# Swapping side chains on a gluconokinase minibinder

The surface this binder covers on gluconokinase, from a Rhodospirillaceae bacterium, combines a largely hydrophobic loop with neighbouring helices and an acidic patch. The binder is helical and 86 residues long. All structures and binding effects here are computed, not measured.

Target sequence: MIIIIMGVSGSGKTTIGIELSKKLGFRFLEGDDFHPPENIIKMKNGVALTDQDRMPWLKTIVSKCEHEIKKGNDLVIACSALKKSYRLVLNNGFEHRFIHLKGDITTIKNRMLGRDHFMPIQLIDSQFATLETPSKDENSISIDIKLPVNNQIEEIVSHLNLTRPVC

Starting binder: MAEKIKEEMAELVRQIAELMERMFVLGRGKKAKFVEIEYANRDLPPEEQRKIFAEDPTLLKLFDIYMEKRRLYKRYAALEEELAAQ

Each variant is compared with the parent sequence, meaning the best design so far. Swapped residues are always the binder's.

## Ala17Gly + Lys69Gln

Ala17, in helix 1, grazes target Ile121. Lys69, in helix 4, hydrogen-bonds to the target backbone at Met112, Leu113 and Arg115. My guess from the modelling is that this pair strengthens binding, so it becomes the parent sequence.

Gly17 brushes target Lys44 and Gln69 brushes target His117. Elsewhere, binder Glu21 gains a salt bridge to Lys44, and binder Gly29 a backbone hydrogen bond to target Asp33. The binder may be seating differently, but neither swap can be credited alone.

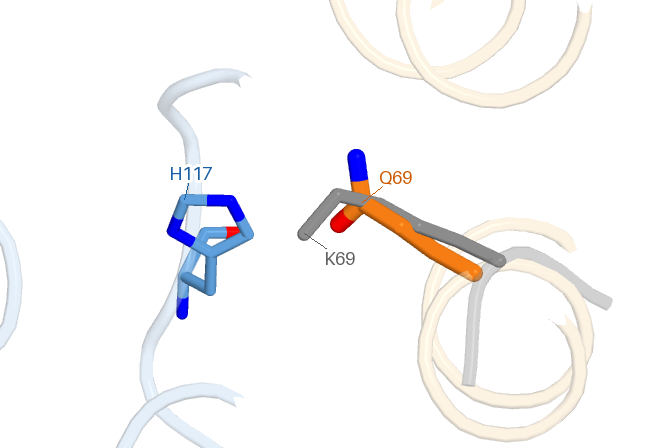
Lys69Gln near target His117, with the old binder laid onto the new pose (old side chain gray, new orange, target residues blue). In every panel, a dashed line is a polar contact in that particular model; the text follows the consensus of the predictions, so the two can differ.

## Phe24Ile + Tyr73Leu

Phe24 rests against target Asp32, Ile40, Met43 and Phe118. Tyr73 contacts target Leu113, His117 and Ile121 and hydrogen-bonds to the Met119 backbone. Should the binder carry both swaps, its predicted affinity will fall sharply.

Of those partners, Ile24 keeps only Ile40, while Leu73 loses Leu113 and the hydrogen bond. The shorter side chains probably lack the reach.

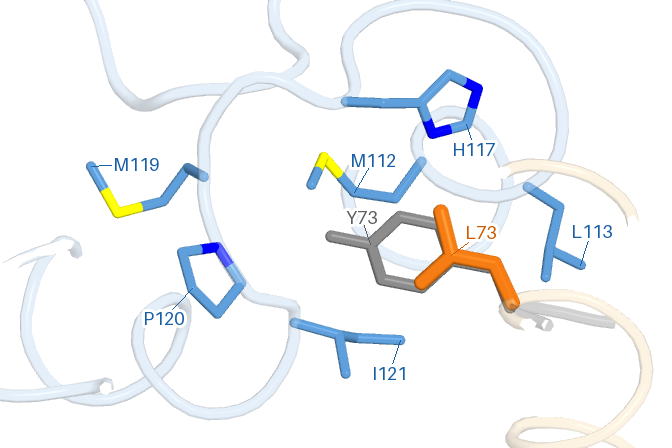
Tyr73Leu near target Leu113, His117, Met119 and Ile121.

## Ala32Phe + Gln69Glu

Ala32, in helix 2, sits against target Phe28, and Gln69 skims target His117. Where these swaps are made, modelled affinity drops steeply.

No reliable pose emerges, so there are no new contacts to read. A ring might crowd the alanine's spot, or the added charge might be unwelcome.

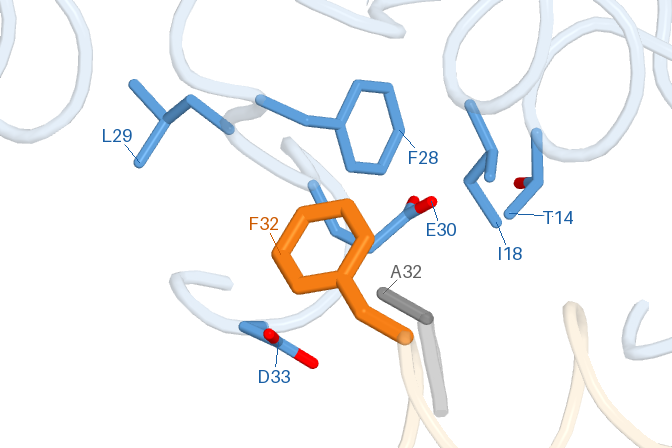
Ala32Phe near target Ile18 and Phe28, with the variant laid onto the earlier pose.

## Met23Phe

Met23, in helix 1, leans on target Phe118. My guess is that this swap strengthens predicted binding, and it joins the parent sequence.

Phe23 lies against target His117. A rigid ring may fit this loop better than a flexible methionine, though several contacts elsewhere disappear, leaving the gain only partly explained.

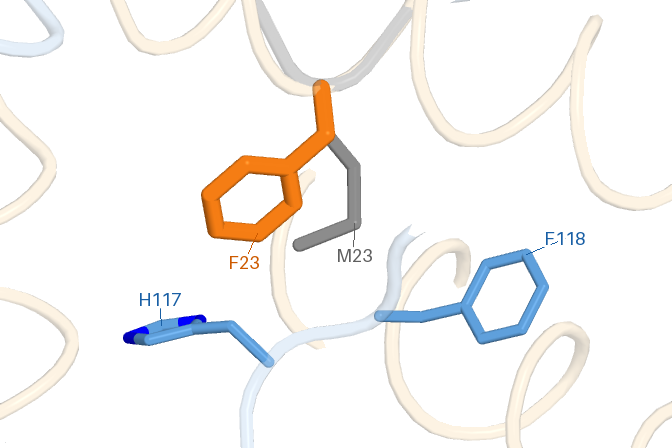
Met23Phe near target His117 and Phe118.

## Met20Phe + Glu21Ala + Phe24Met

Met20 touches target Met43 and Lys44, Glu21 forms a salt bridge with Lys44, and Phe24 meets target Asp32, Ile40 and Met43. Should the binder carry all three swaps, its computed affinity will rise, so all are carried forward.

Phe20 spans target Met43, Phe118, Met119 and Pro120. Ala21 still touches Lys44, and Met24 lies along target Asp32, His35 and Ile40. Better hydrophobic packing plausibly outweighs the lost salt bridge, although no swap is tested alone.

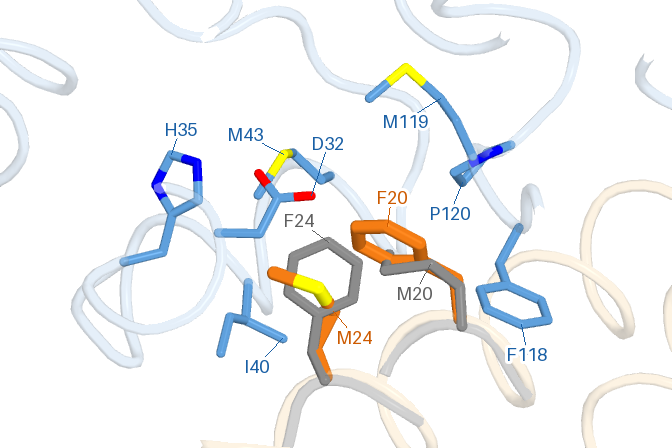
Met20Phe + Phe24Met among target His35, Ile40, Met43, Phe118 and Pro120.

## Ala21Gln + Met24Arg + Glu36Gln

Ala21 touches target Lys44, Met24 covers target Asp32, His35 and Ile40, and Glu36 pairs with target Lys22. Where these swaps are made, predicted affinity plunges.

Arg24 forms a salt bridge with Asp32, and it and Gln21 both meet target Met43, which binder Phe20 loses. Gln36 gives up its salt bridge, and binder Glu18 loses its own to Lys44. The new charge pair seems poor compensation.

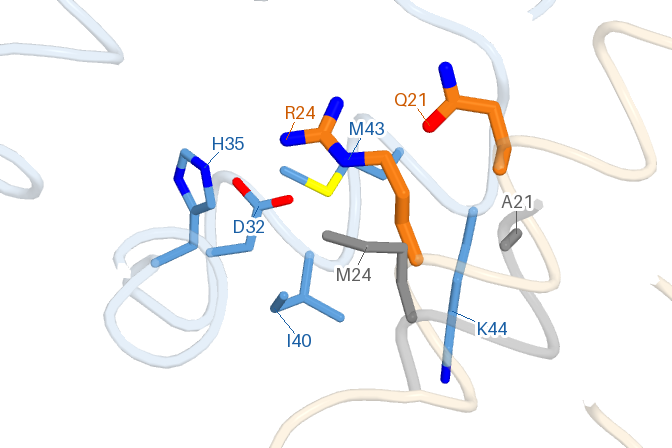
Met24Arg + Ala21Gln near target Asp32, Ile40, Met43 and Lys44.

## Glu7Ala

Glu7, in helix 1, has no lasting contact with the target. My guess is that this swap leaves modelled binding essentially unchanged, so the parent sequence stays. Ala7 makes no lasting contact either, which likely explains it.

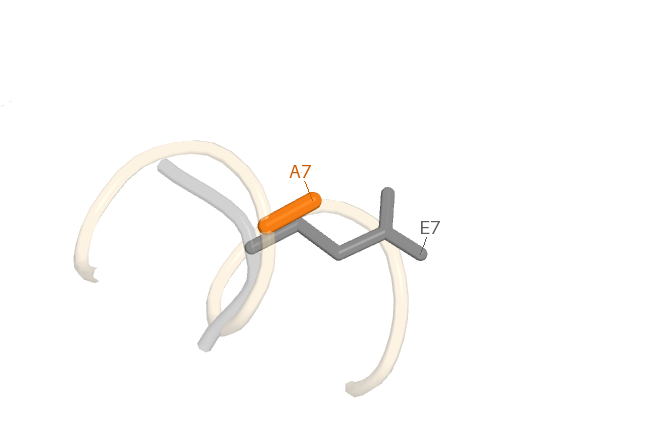
Glu7Ala, with no target residue close enough to draw.

## Arg70Leu

Arg70, in helix 4, grazes target Gly114 and Arg115. Should the binder carry leucine here, its predicted affinity will hold steady.

Leu70 only brushes target Met112, Leu113 and Gly114. Binder Val35 gains contact with target Phe118 while binder Gln69 loses its hold there, perhaps an even trade.

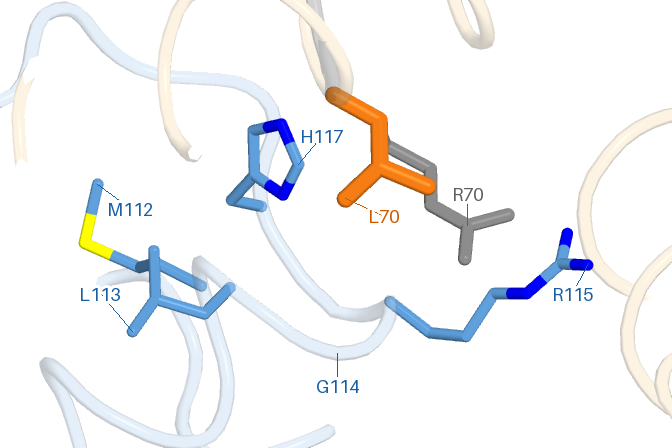
Arg70Leu beside target Met112, Leu113, Gly114 and Arg115.

## Arg70Leu + Lys74Arg

Arg70 skims target Gly114 and Arg115, and Lys74 skims target Leu113. Where both are swapped, computed affinity is preserved.

Leu70 settles against target Leu113, Gly114 and His117, and Arg74 hydrogen-bonds to the Leu113 backbone. Binder Gln69 again loses target Phe118, possibly cancelling those gains.

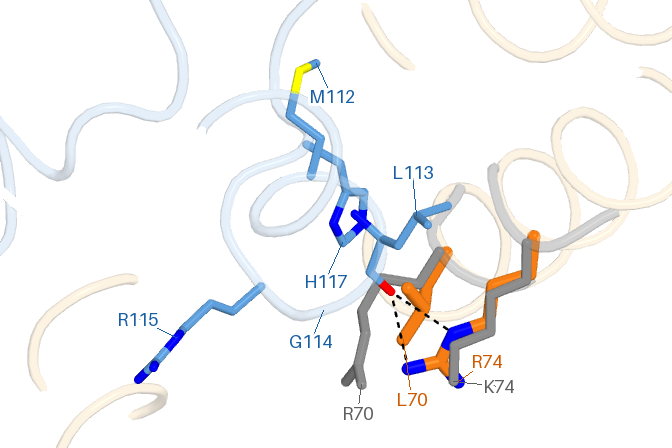
Arg70Leu + Lys74Arg near target Leu113, Gly114 and His117.

## Ile16Met + Glu38Leu + Arg42Lys

Ile16 grazes target Pro120 and Ile121. Glu38 and Arg42 sit near like charges, target Asp116 and Arg115 respectively. My guess is that the trio leaves predicted binding about the same.

Met16 and Leu38 make only glancing contact, and Lys42 makes none that lasts. Easing those repulsions apparently buys little, perhaps because water already screens them.

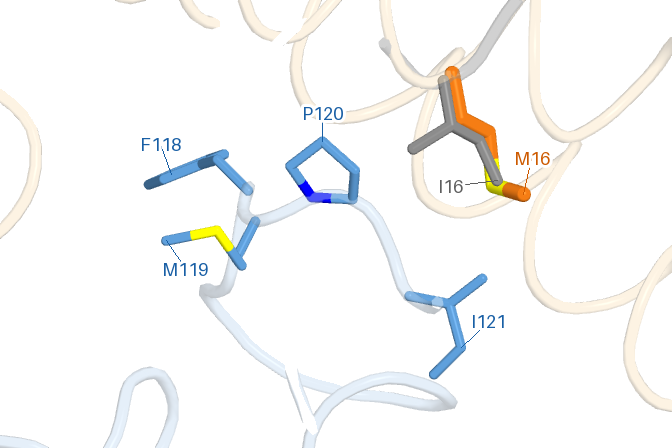
Ile16Met near target Pro120 and Ile121.

## Val13Leu + Gln69Met + Arg70Leu

Val13 touches target Gln122, and Arg70 skims target Gly114 and Arg115. In the current parent sequence, Gln69 rests on target Phe118 and hydrogen-bonds to its backbone. Should the binder carry these swaps, its expected affinity will hardly move.

Leu13 keeps Gln122, Leu70 stays peripheral, and Met69 contacts Phe118 without the hydrogen bond, suggesting that bond is dispensable.

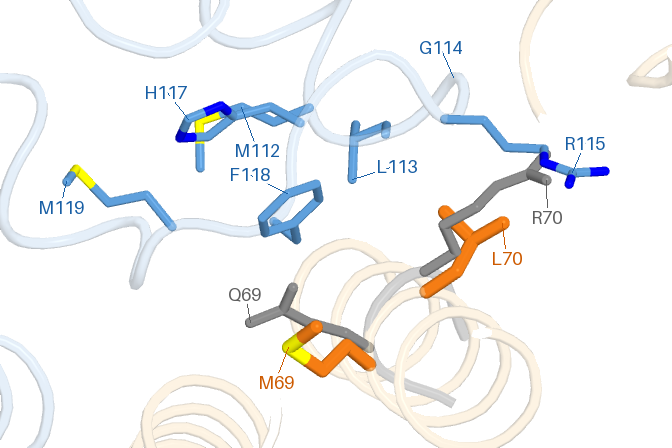
Arg70Leu + Gln69Met near target Leu113, Arg115 and Phe118.

## Arg28Glu + Phe34Ser + Tyr66Ile

Arg28, in a loop, hydrogen-bonds to the target backbone at Asp33 and His35. Phe34 and Tyr66 both contact target Phe118, and Tyr66 also bonds to the target's Arg115 backbone. Where these swaps are made, modelled affinity slips.

Those hydrogen bonds and both Phe118 contacts vanish, and Glu28 brings negative charge near Asp33. Any of these could contribute.

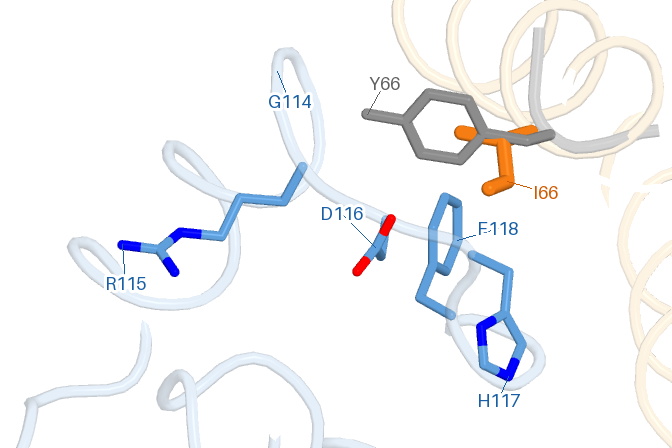
Tyr66Ile near target Arg115, His117 and Phe118.

## Glu18Asp + Arg70Leu

Glu18 lies against target Lys44 in a salt bridge, while Arg70 grazes target Gly114 and Arg115. My guess is that this pair leaves computed binding much as it is.

Asp18 keeps the bridge. Leu70 meets target Leu113, Gly114 and His117, but binder Gln69 releases target Phe118, so the changes may balance.

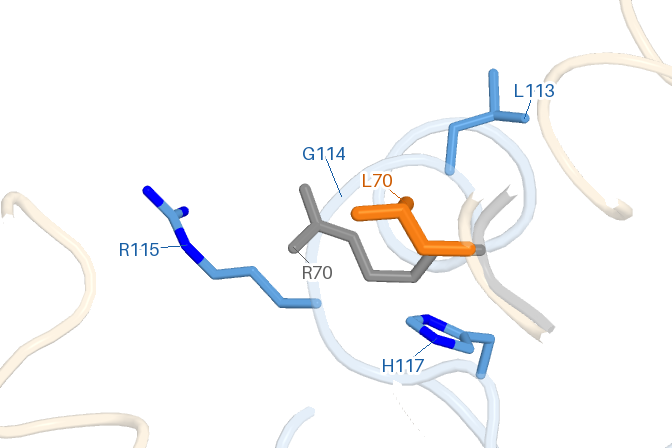
Arg70Leu near target Leu113, Gly114, Arg115 and His117.

## Val13Leu + Ile16Gln + Gly17Glu

Val13 touches target Gln122, Ile16 brushes target Pro120 and Ile121, and Gly17 brushes target Lys44 and Pro120. Should the binder carry these swaps, its predicted affinity will fall.

Gln16 and Glu17 both meet Pro120, and Glu17 hydrogen-bonds to Gln122. Since Leu13 is tolerated in an earlier variant, the likelier cost is placing polar groups against the proline.

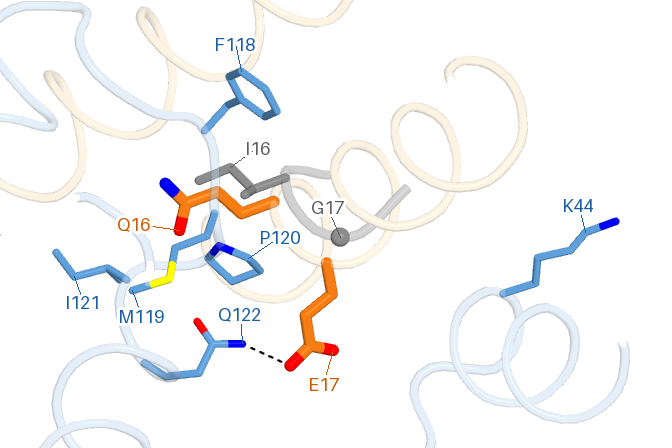
Gly17Glu + Ile16Gln near target Pro120, Ile121 and Gln122.

## Glu18Asp + Lys74Arg

Glu18 pairs with target Lys44, and Lys74 skims target Leu113. Where both swaps are made, expected affinity is preserved.

Asp18 retains the salt bridge and Arg74 stays at the fringe. Keeping both charges probably makes these mild changes.

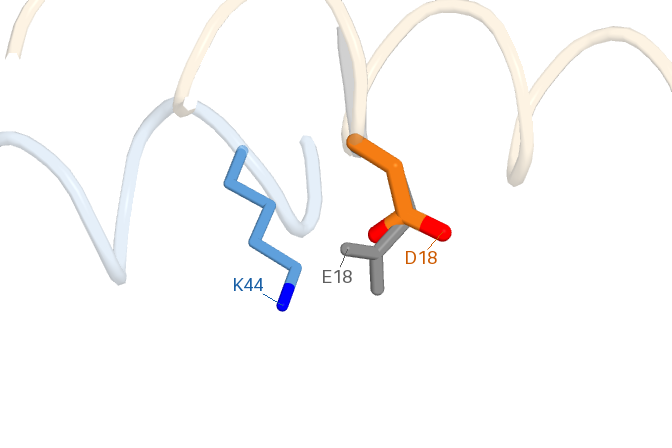
Glu18Asp beside target Lys44.

## Phe20Glu + Arg28Ala + Ala32Ile

Phe20 nestles among target Met43, Phe118, Met119 and Pro120. Arg28 bonds to the target backbone at Asp33 and His35, and Ala32 touches target Phe28. My guess is that the trio greatly weakens predicted binding.

Glu20 has no stable contact, Ala28 loses the hydrogen bonds, and Ile32 meets target Ile18 as well as Phe28. Replacing a well-packed ring with a charge is my main suspect, though it is not isolated.

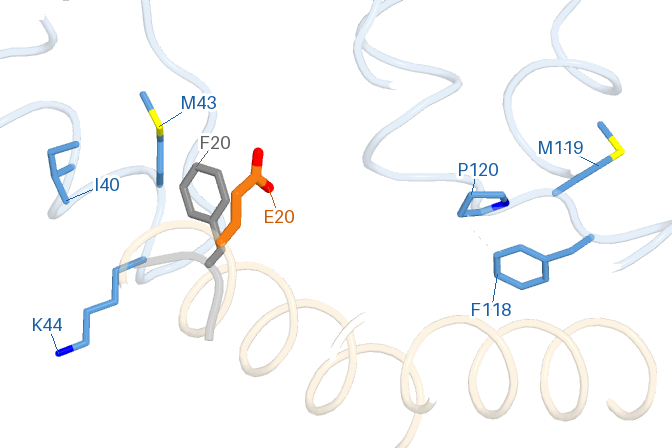
Phe20Glu near target Met43, Phe118, Met119 and Pro120.

## Glu18Asp

Glu18 packs against target Lys44 and pairs with its charge. Should the binder carry this swap alone, its modelled affinity will hold steady.

Asp18 loses the packing but keeps the salt bridge, so chain length seems unimportant here.

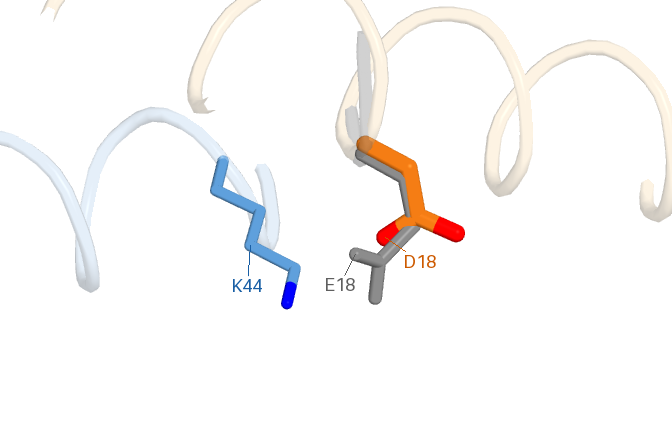
Glu18Asp facing target Lys44.

## What this target wants from a binder

The best design carries Ala17Gly + Met20Phe + Glu21Ala + Met23Phe + Phe24Met + Lys69Gln. It has a confidently modelled interface and is predicted to bind far better than the start.

Final binder: MAEKIKEEMAELVRQIGELFARFMVLGRGKKAKFVEIEYANRDLPPEEQRKIFAEDPTLLKLFDIYMEQRRLYKRYAALEEELAAQ

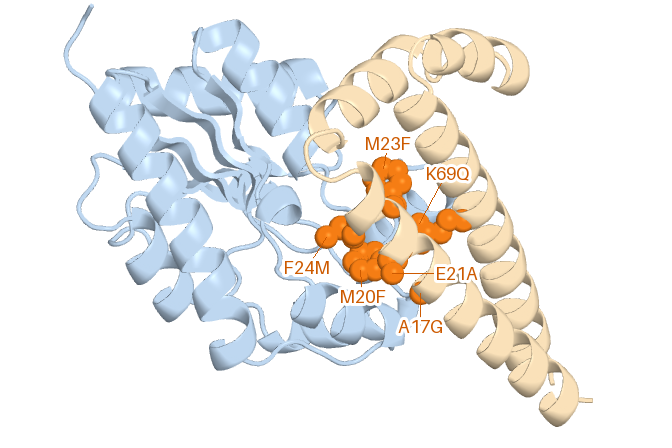
The final complex, with the target pale blue, the binder pale orange and side chains that differ from the start as orange spheres.

The predictions favor a hydrophobic centre around target Met43 and the Phe118 to Pro120 loop. Binder Phe20, Phe23, Phe34 and Tyr66 supply rings, while Met24 reaches target Ile40 and Tyr73 covers target Met112 and Ile121. Only Phe23 is shown to help on its own.

Around that centre, the favored design has binder Arg28 and both of those tyrosines hydrogen-bonding to target backbone. Binder Glu18 (or Asp18) pairs with target Lys44, binder Glu36 with target Lys22, and binder Lys31 with target Glu30 and Asp32. Binder position 69 accepts glutamine or methionine, while 7, 70 and 74 tolerate the swaps tried without benefit.

On evidence from combined swaps, the predictions argue against charges at binder positions 20 and 24, polar side chains at 16 and 17, bulk at 32, and shortening Arg28 or the aromatic residues that reach the target's loop.